# Reshaping a minibinder against shikimate kinase

The starting design is a helical minibinder of 91 residues, modelled against shikimate kinase from Actinomyces.

Target sequence: MSDPAGGLAALTGAGRGRGGAGDRGVPRETPQDAPRETPQDAPWGALVLIGPPGAGCRSVAAELVAPGARCRDLEAVTAARLAVDPALAHVVVAEEVYRQAEARAAVELLEGARPGDALALGSGCLTSPAVLRALDALRARGGTVVALTAQARALARRNGLDAPRSVALGPVHRTFVTLLRQREALCRDLADAMVDTTGLSASRTAQLVREKVVL

Starting binder: MIKELTKEDIEKIFKVLEKTGEKPEEIFKKNAKKYYGEELLVAEDKGKLKDGKEELLRIVQKDWDDLTEEEKAIYKRFEAFNFFMNFGPYR

Predicted complex (target, then binder):
């Protein structure tokens, strides 16, 4: 029963190994690293994707990055700086240490973003005043912040909480839903555009993002 | 009630515990207290997570109603840790 008892189970797919920039090695042979259409020809400045856990920011950023530009994943950058496996960072790094490294990495990624870049930030860094200032500066340079949202049930499924037979996780499910609502509200307050990802692939989500951010 | 930990989940749990030592358990205990409340902390006295594989494998082969209260507490602790591994409340 995937519904009421609050779920546990690692739902496959949510954030897991999907389309990480360096992982699969895009077979794309965007052969020229020189911009084939200069930044002035890009349909938008840098794109920043924010969203609660399970929203798919990494996969969608990979679909959106312009040819010759950089796709950056904050989670991967943070884990690399901490010298830990990204999949285990939240298991082996204390929260305070992770948040500090994450915020510093986010500021550097935002300050270095160029037209055509796509940055997956997630939502954990969004309480940092320094990150919020970097987002404002990025907008002033023509960047756009897009929030990816989904229904809480879909996010729970993507994070492995759709196992209604769990016997331990009722309180955890409530805490998770509360967290998701808080992250979604924060993302909504910060975003220039929003896209509901419920039921969508990363490719379809990217299409909707392009439609909303075309200037 | 039905147990949700699969064999694959259990193998993943213990690979992590073996490779990372006691740090995941320490972080889990801090997070459990902060985010999940005291209910999950009842299982703290059941020994270290890393030492519990054989007992957990035995527990998951039984029907829930056949478990002792101690066995249920052990199962609940590993179920909560499995969630912690896959999500973590501060992600």
């Amino acid at each position: 029963m995937s519904d009421p008892a609050g779920g546990l189970a690692a739902l496959t797919g949510a954030g897991r190994g999907r389309g990480g920039a360096g992982d699969r090695g895009v077979p794309r042979e965007t052969p020229q690293d020189a911009p084939r259409e200069t930044p002035q020809d890009a349909p938008w400045g840098a794109l920043v994707l924010i969203g609660p856990p399970g929203a798919g920011c990494r996969s969608v950023a990979a679909e959106l990055v312009a040819p010759g530009a950089r796709c950056r994943d904050l989670e991967a950058v943070t884990a690399a700086r901490l010298a830990v496996d990204p999949a285990l960072a939240h298991v082996v790094v204390a929260e305070e240490v992770y948040r500090q490294a994450e915020a510093r990495a986010a500021v550097e990624l935002l300050e270095g973003a160029r037209p055509g870049d796509a940055l997956a930030l997630g939502s954990g860094c969004l309480t940092s005043p320094a990150v919020l200032r970097a987002l404002d500066a990025l907008r002033a340079r023509g960047g756009t912040v897009v929030a990816l949202t989904a229904q809480a049930r879909a996010l729970a499924r993507r994070n492995g909480l759709d196992a209604p037979r769990s016997v331990a996780l009722g309180p955890v499910h409530r805490t998770f839903v509360t967290l998701l609502r808080q992250r979604e509200a924060l993302c909504r307050d910060l975003a220039d555009a929003m896209v509901d990802t419920t039921g969508l692939s990363a490719s379809r989500t990217a299409q909707l993002v392009r439609e909303k951010v075309v200037l | 009630m039905i147990k949700e930990l699969t064999k694959e989940d259990i193998e993943k749990i213990f690979k992590v515990l073996e490779k990372t030592g006691e740090k995941p358990e320490e972080i889990f205990k801090k997070n459990a207290k902060k985010y999940y409340g005291e209910e999950l902390l009842v299982a703290e006295d059941k020994g270290k997570l890393k030492d519990g594989k054989e007992e957990l494998l035995r527990i998951v082969q039984k029907d829930w109603d056949d478990l002792t209260e101690e066995e249920k507490a052990i199962y609940k602790r590993f179920e909560a840790f499995n969630f912690f591994m896959n999500f973590g409340p501060y992600r």

Binder helices 1 and 2 lie against the target's L88 and V91 to A94, while binder K34 and Y35 engage target E95. Helix 5 brings F83 and F87 onto a hydrophobic patch around target F176, and the tail sets Y90 and R91 beside target H90.

All structures and binding changes here are computed, and none has been confirmed by measurement. Each mutant is compared with the baseline, the best design so far.

## F83Y, P89A and R91H

Binder F83, in helix 5, rests on target L161, V172 and F176. In the tail, P89 grazes target L179 and R91 forms a salt bridge with target E75. Computed for these swaps: essentially unaltered binding.

Y83 trades target F176 for L169, and A89 makes a backbone hydrogen bond with target H90. H91 gives up the salt bridge but lies against target P53, F176 and L179, so gains may offset losses.

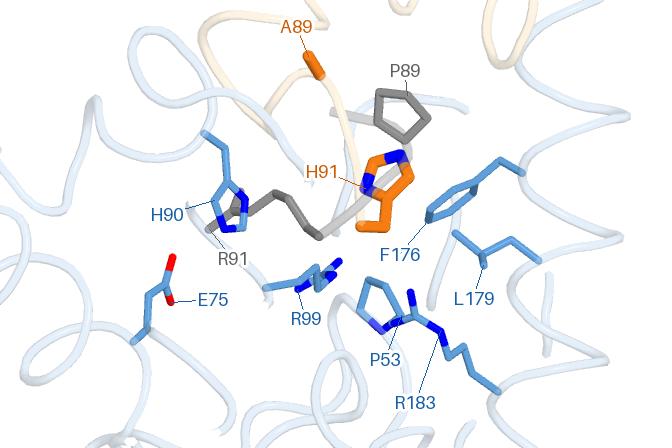
R91H and P89A near target E75, H90, F176 and L179, with old side chains gray, new ones orange and target residues blue. Only one of the repeated predictions is pictured each time, with dashes for its possible hydrogen bonds; some don't hold up in repeat predictions, and the text doesn't count them.

## V16L and E79Y

Binder V16, in helix 1, touches target L88. E79, in helix 5, hydrogen-bonds to target S166 and leans on L169. Should these swaps be adopted, the target is predicted to be held about equally tightly.

L16 contacts target V91 instead, and Y79 keeps only L169. The bond to S166 appears dispensable.

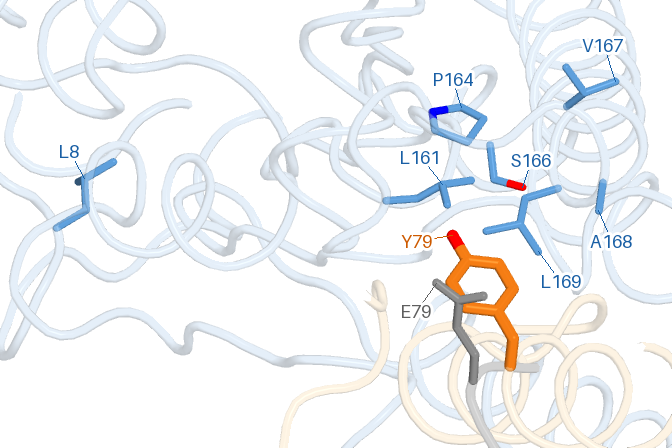
E79Y beside target S166, A168 and L169.

## E79D and M85R

Both sites are in binder helix 5, where E79 meets target S166 and L169, and M85 covers target V91. This pair is expected to lower affinity sharply.

No reliable pose emerges, so the cause is uncertain. Arginine may suit the nonpolar V91 poorly, but the swaps are not tested separately.

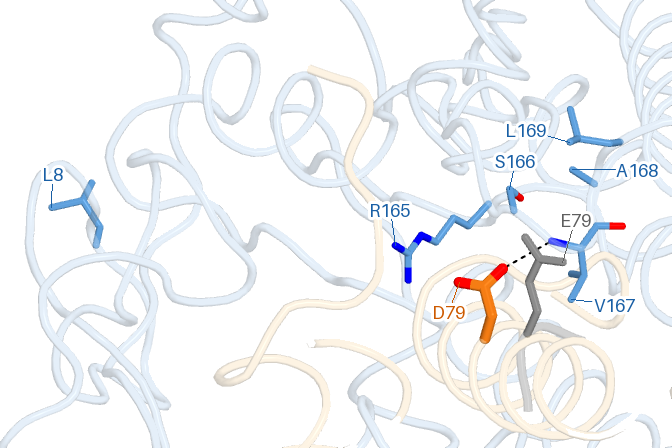
E79D beside target R165, S166 and L169.

## P24A and N82Y

Binder P24, in helix 2, sits against target V91, while N82, in helix 5, has no lasting target contact. Computed for this pair: tighter binding. Both swaps enter the baseline.

A24 only brushes target V91, which binder I27 now reaches, and Y82 finds no steady partner in this model. Helix 2 may settle better without proline, though the contacts explain little.

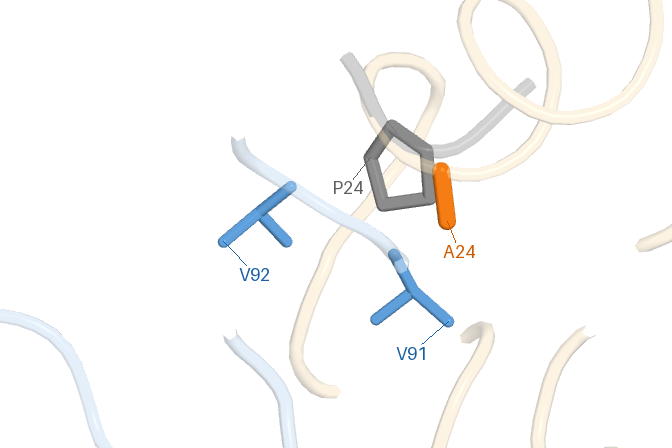
P24A beside target V91 and V92.

## K23I and F87Y

Binder K23, in helix 2, lies on target V92, and F87, in helix 5, on target N159, L161 and F176. With these swaps, the predicted grip stays about the same, so the baseline stands.

I23 keeps V92, suggesting that lysine's hydrocarbon stem is what serves there. Y87 retains only N159, at no evident net cost.

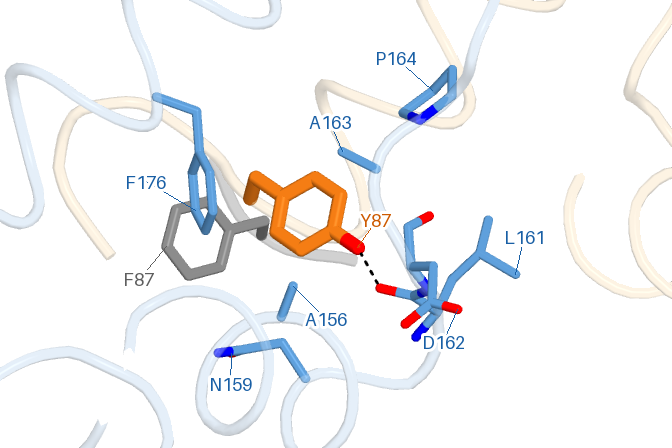
F87Y among target N159, L161 and F176.

## E4Q and N31Y

Binder E4, in the N-terminal loop, rests against target R165. N31, in helix 2, has no regular partner. These swaps are expected to leave affinity roughly intact.

Q4 touches target R165 and S166, while Y31 stays unengaged. A negative charge at position 4 seems unnecessary.

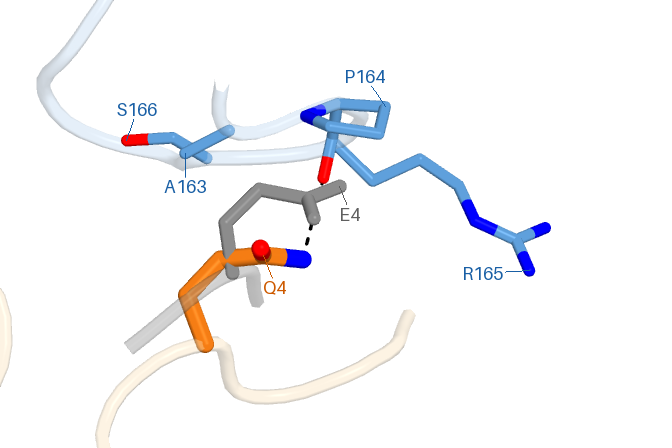
E4Q beside target P164, R165 and S166.

## Y36V and Y90F

Binder Y36, in helix 2, touches target V172 and T175. Y90, in the tail, nestles among target H90, E95, Y98 and R99 and hydrogen-bonds to the backbone of H90 and V93. Computed for this pair: tighter binding. Both swaps are carried forward.

V36 keeps V172. F90 loses the hydroxyl's bonds but preserves the packing and a backbone bond to R99. The ring probably matters more than its hydroxyl, though either swap could supply the gain.

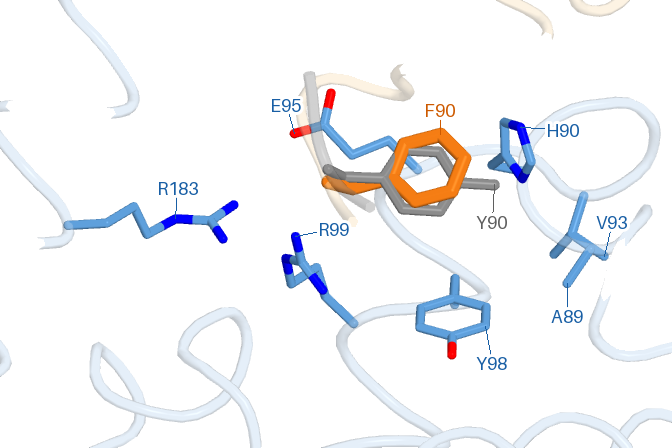
Y90F among target H90, V93, E95, Y98 and R99.

## A24D, F83I and F90L

Binder A24 skims target V91, F83 covers target L161, V172 and F176, and F90 occupies the site by target Y98. Should these swaps be adopted, the model has the target held more weakly.

I83 keeps its partners, but L90 no longer packs against Y98 or R99. D24 puts a charge against target V92, which binder T20 and K23 leave. Both lost ring surface and the misplaced charge could contribute.

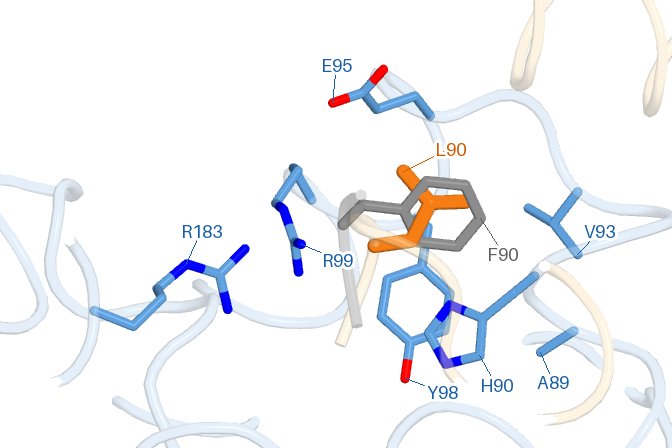
F90L among target H90, E95, Y98 and R99.

## Y35K and F90H

Binder Y35, in helix 2, hydrogen-bonds to target E95 and lies on T175. F90 also borders E95, from the tail. This pair is expected to lower affinity greatly.

The model cannot place the binder with confidence. Making both large rings more polar may remove too much packing, but no contacts are available to check this.

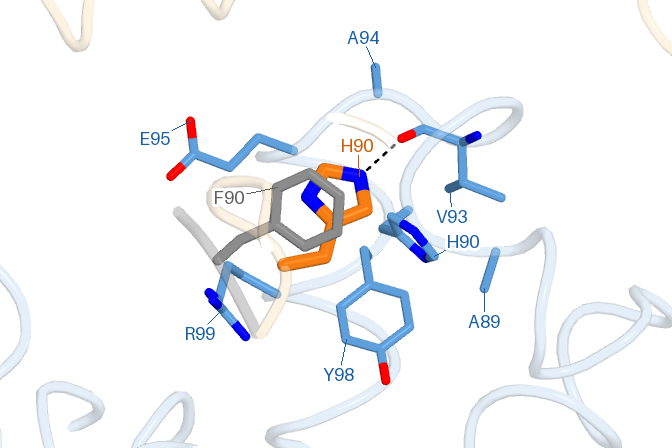
F90H among target H90, E95, Y98 and R99.

## D9Q, F83V and G88T

In the baseline, binder D9 of helix 1 forms a salt bridge with target R165. F83 sits on the hydrophobic patch, and G88, in the tail, grazes target H90. Computed for these swaps: weaker binding.

Q9 loses the bridge, V83 falls short of target F176, and T88 leans on target H90. Y83 also missed F176 without a net penalty, so reduced bulk or another swap is the likelier cause.

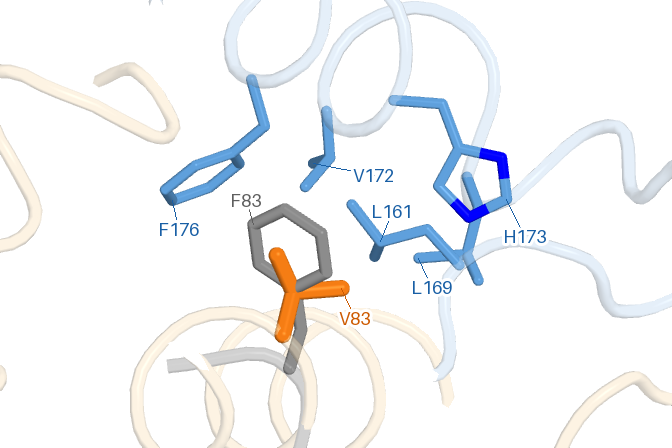
F83V facing target L161, V172 and F176.

## K34R, M85K and F87R

Binder K34, in helix 2, pairs with target E95. M85 makes a backbone bond to target H90, and F87 now contacts target P53, L161, F176 and L179. With these swaps, the target is predicted to be held far more weakly.

No trustworthy pose is found. K34R conserves charge, so suspicion falls on the new positive charges facing largely nonpolar surface, in keeping with the M85R mutant.

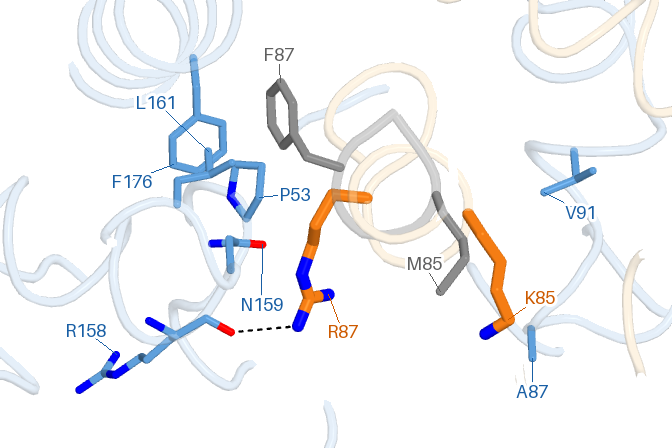
F87R and M85K near target P53, V91, L161 and F176.

## E4D, F81L and F90M

Binder E4 touches target P164 and bonds to the backbone of R165. F81, in helix 5, brushes target V91, and F90 lies by target Y98. These swaps are expected to reduce affinity severely.

D4 shifts its bond to the backbone of target S166, and L81 loses touch. M90 keeps only the backbone bond to target R99, suggesting that a flexible chain cannot replace the flat ring.

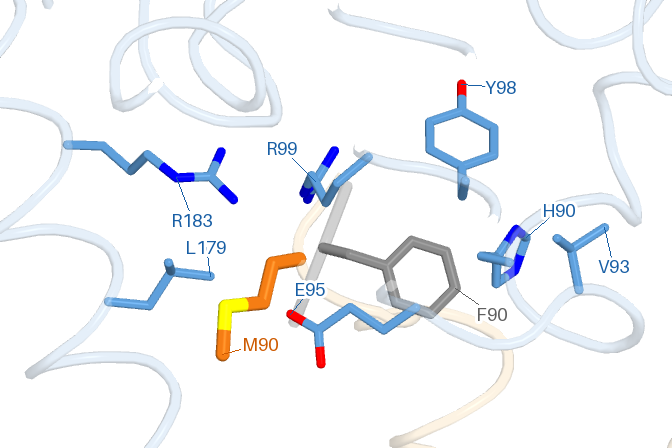
F90M near target H90, E95, Y98 and R99.

## Y82D and P89I

In the current model, binder Y82 packs against target R165, and P89's backbone bonds to target R183. Computed for this pair: weaker binding.

D82 makes no lasting contact despite its complementary charge, and I89 meets target F176 instead of R183. The arginine may prefer a broad ring to lie against, and proline may help shape the tail.

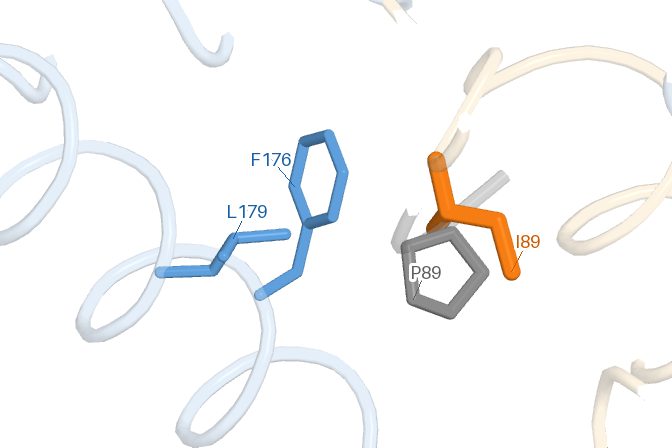
P89I beside target F176 and L179.

## F81Y and N86M

Both helix 5 residues touch lightly, binder F81 on target V91 and N86 on target H90 and N159. Should these swaps be adopted, the modelled hold on the target weakens.

Y81 still grazes V91, while M86 disengages. Binder N31 gains bonds to the target backbone, but F87 comes away from target P53 and F176. The cost may therefore be indirect.

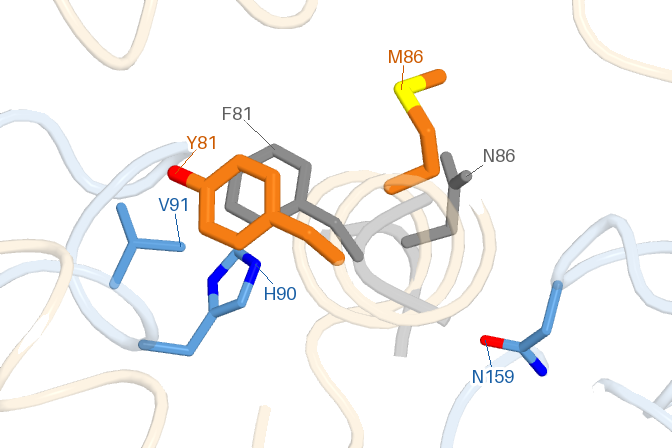
N86M and F81Y near target H90, V91 and N159.

## Y35K and R91L

Binder Y35 engages target E95 and T175, while the terminal R91 bridges to target E75 and rests on H90. This pair is expected to lower affinity steeply.

K35 forms a salt bridge with E95 but leaves T175, and L91 turns to target L179. The R91H mutant tolerated losing E75, and both Y35K mutants fare badly, which points toward the missing tyrosine without isolating it.

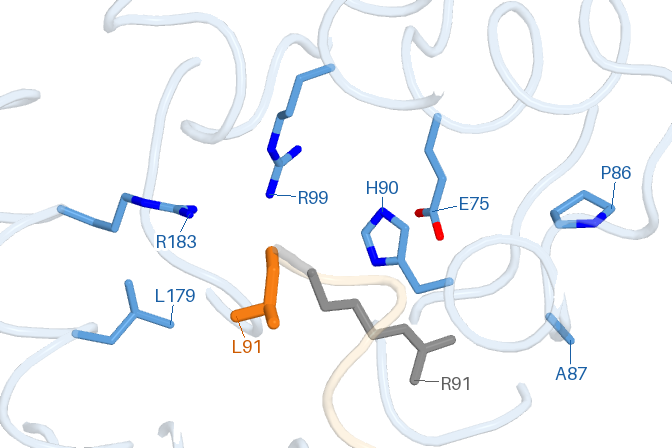
R91L near target E75, H90, R99 and L179.

## I27Y and Y82S

Binder I27, in helix 2, spans target V91 to A94, and Y82 lies along target R165. Computed for this pair: much weaker binding.

The binder shifts position. Y27 bonds to the backbone of target E95 but loses V92, S82 touches nothing steadily, and binder F83 leaves target F176. Tyrosine may be too bulky at 27, and serine too small at 82.

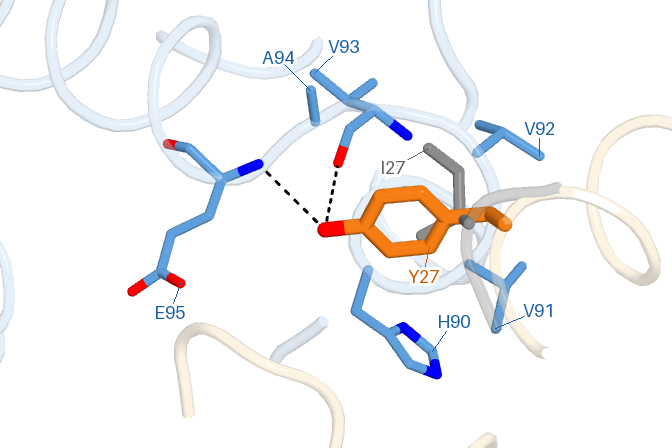
I27Y against target V91, V92, V93, A94 and E95.

## E4D, V36R and F90I

Binder E4 holds the target loop at P164 and R165, V36 touches target V172, and F90 packs between target H90 and R99. With these swaps, the predicted grip is far weaker.

The shorter D4 barely reaches the loop, and R36 brings charge against V172 and T175. I90 keeps much of the packing, though not against R99, and binder P89 loses its bond to target R183. Several losses may be adding up.

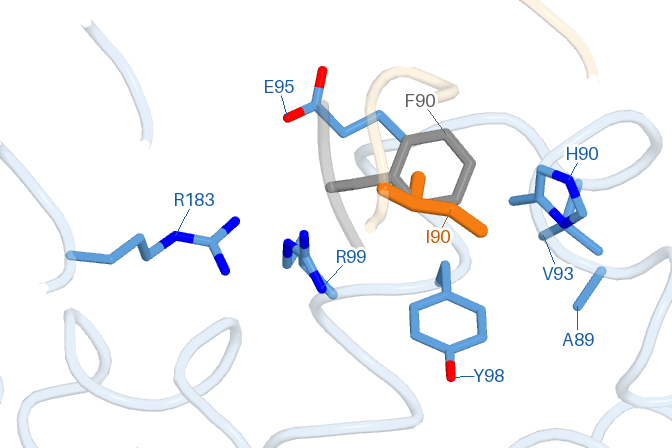
F90I among target A89, H90, E95 and Y98.

## K29R, L40V and E79D

Binder K29, in helix 2, and L40, in helix 3, have no steady target contacts. E79 now touches only target L169. These swaps are expected to raise affinity, and all enter the baseline.

R29 and V40 stay unengaged, and D79 keeps L169, so local contacts do not explain the gain. Elsewhere, binder G88 bonds to target H90 and P89 settles on H90 and E95, while F87 leaves target P53 and L179. E79D's presence here suggests that M85R drove their earlier joint loss.

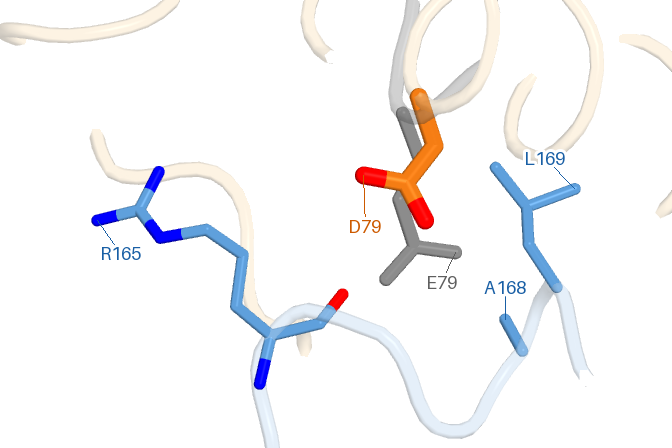
E79D near target R165, A168 and L169.

## The resulting design

The best design overall carries P24A, K29R, Y36V, L40V, E79D, N82Y and Y90F. It is predicted to bind far better than the start, and its interface is modelled with confidence. Its tail sits differently, with binder F90 now against target T175, F176 and L179.

Final binder: MIKELTKEDIEKIFKVLEKTGEKAEEIFRKNAKKYVGEEVLVAEDKGKLKDGKEELLRIVQKDWDDLTEEEKAIYKRFDAFYFFMNFGPFR

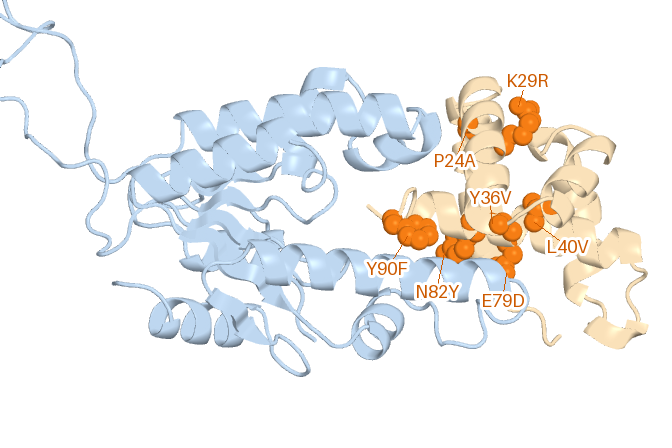
The final complex, with the target pale blue, the binder pale orange and side chains that differ from the start as orange spheres.

## What this target wants

The predictions favor large rings at binder 83 and 87 over the target patch around L161, V172 and F176. Phenylalanine serves at both, and tyrosine appears tolerated. They also favor phenylalanine at 90, tyrosine at 35 against target E95 and T175, and tyrosine at 82 against target R165.

Binder I27, supported by V16, T20 and K23, supplies nonpolar cover for target L88 and V91 to A94. Glutamate or glutamine suits position 4. Binder K34 and R91 provide salt bridges to target E95 and E75, although the latter seems replaceable.

The predictions disfavor aliphatic residues at 83, aliphatic residues or histidine at 90, small polar residues at 82, aspartate at 4, a bulky ring at 27, and positive charge at 35, 36, 85 or 87. Every mutant combines swaps, so these preferences are inferred from patterns across mutants.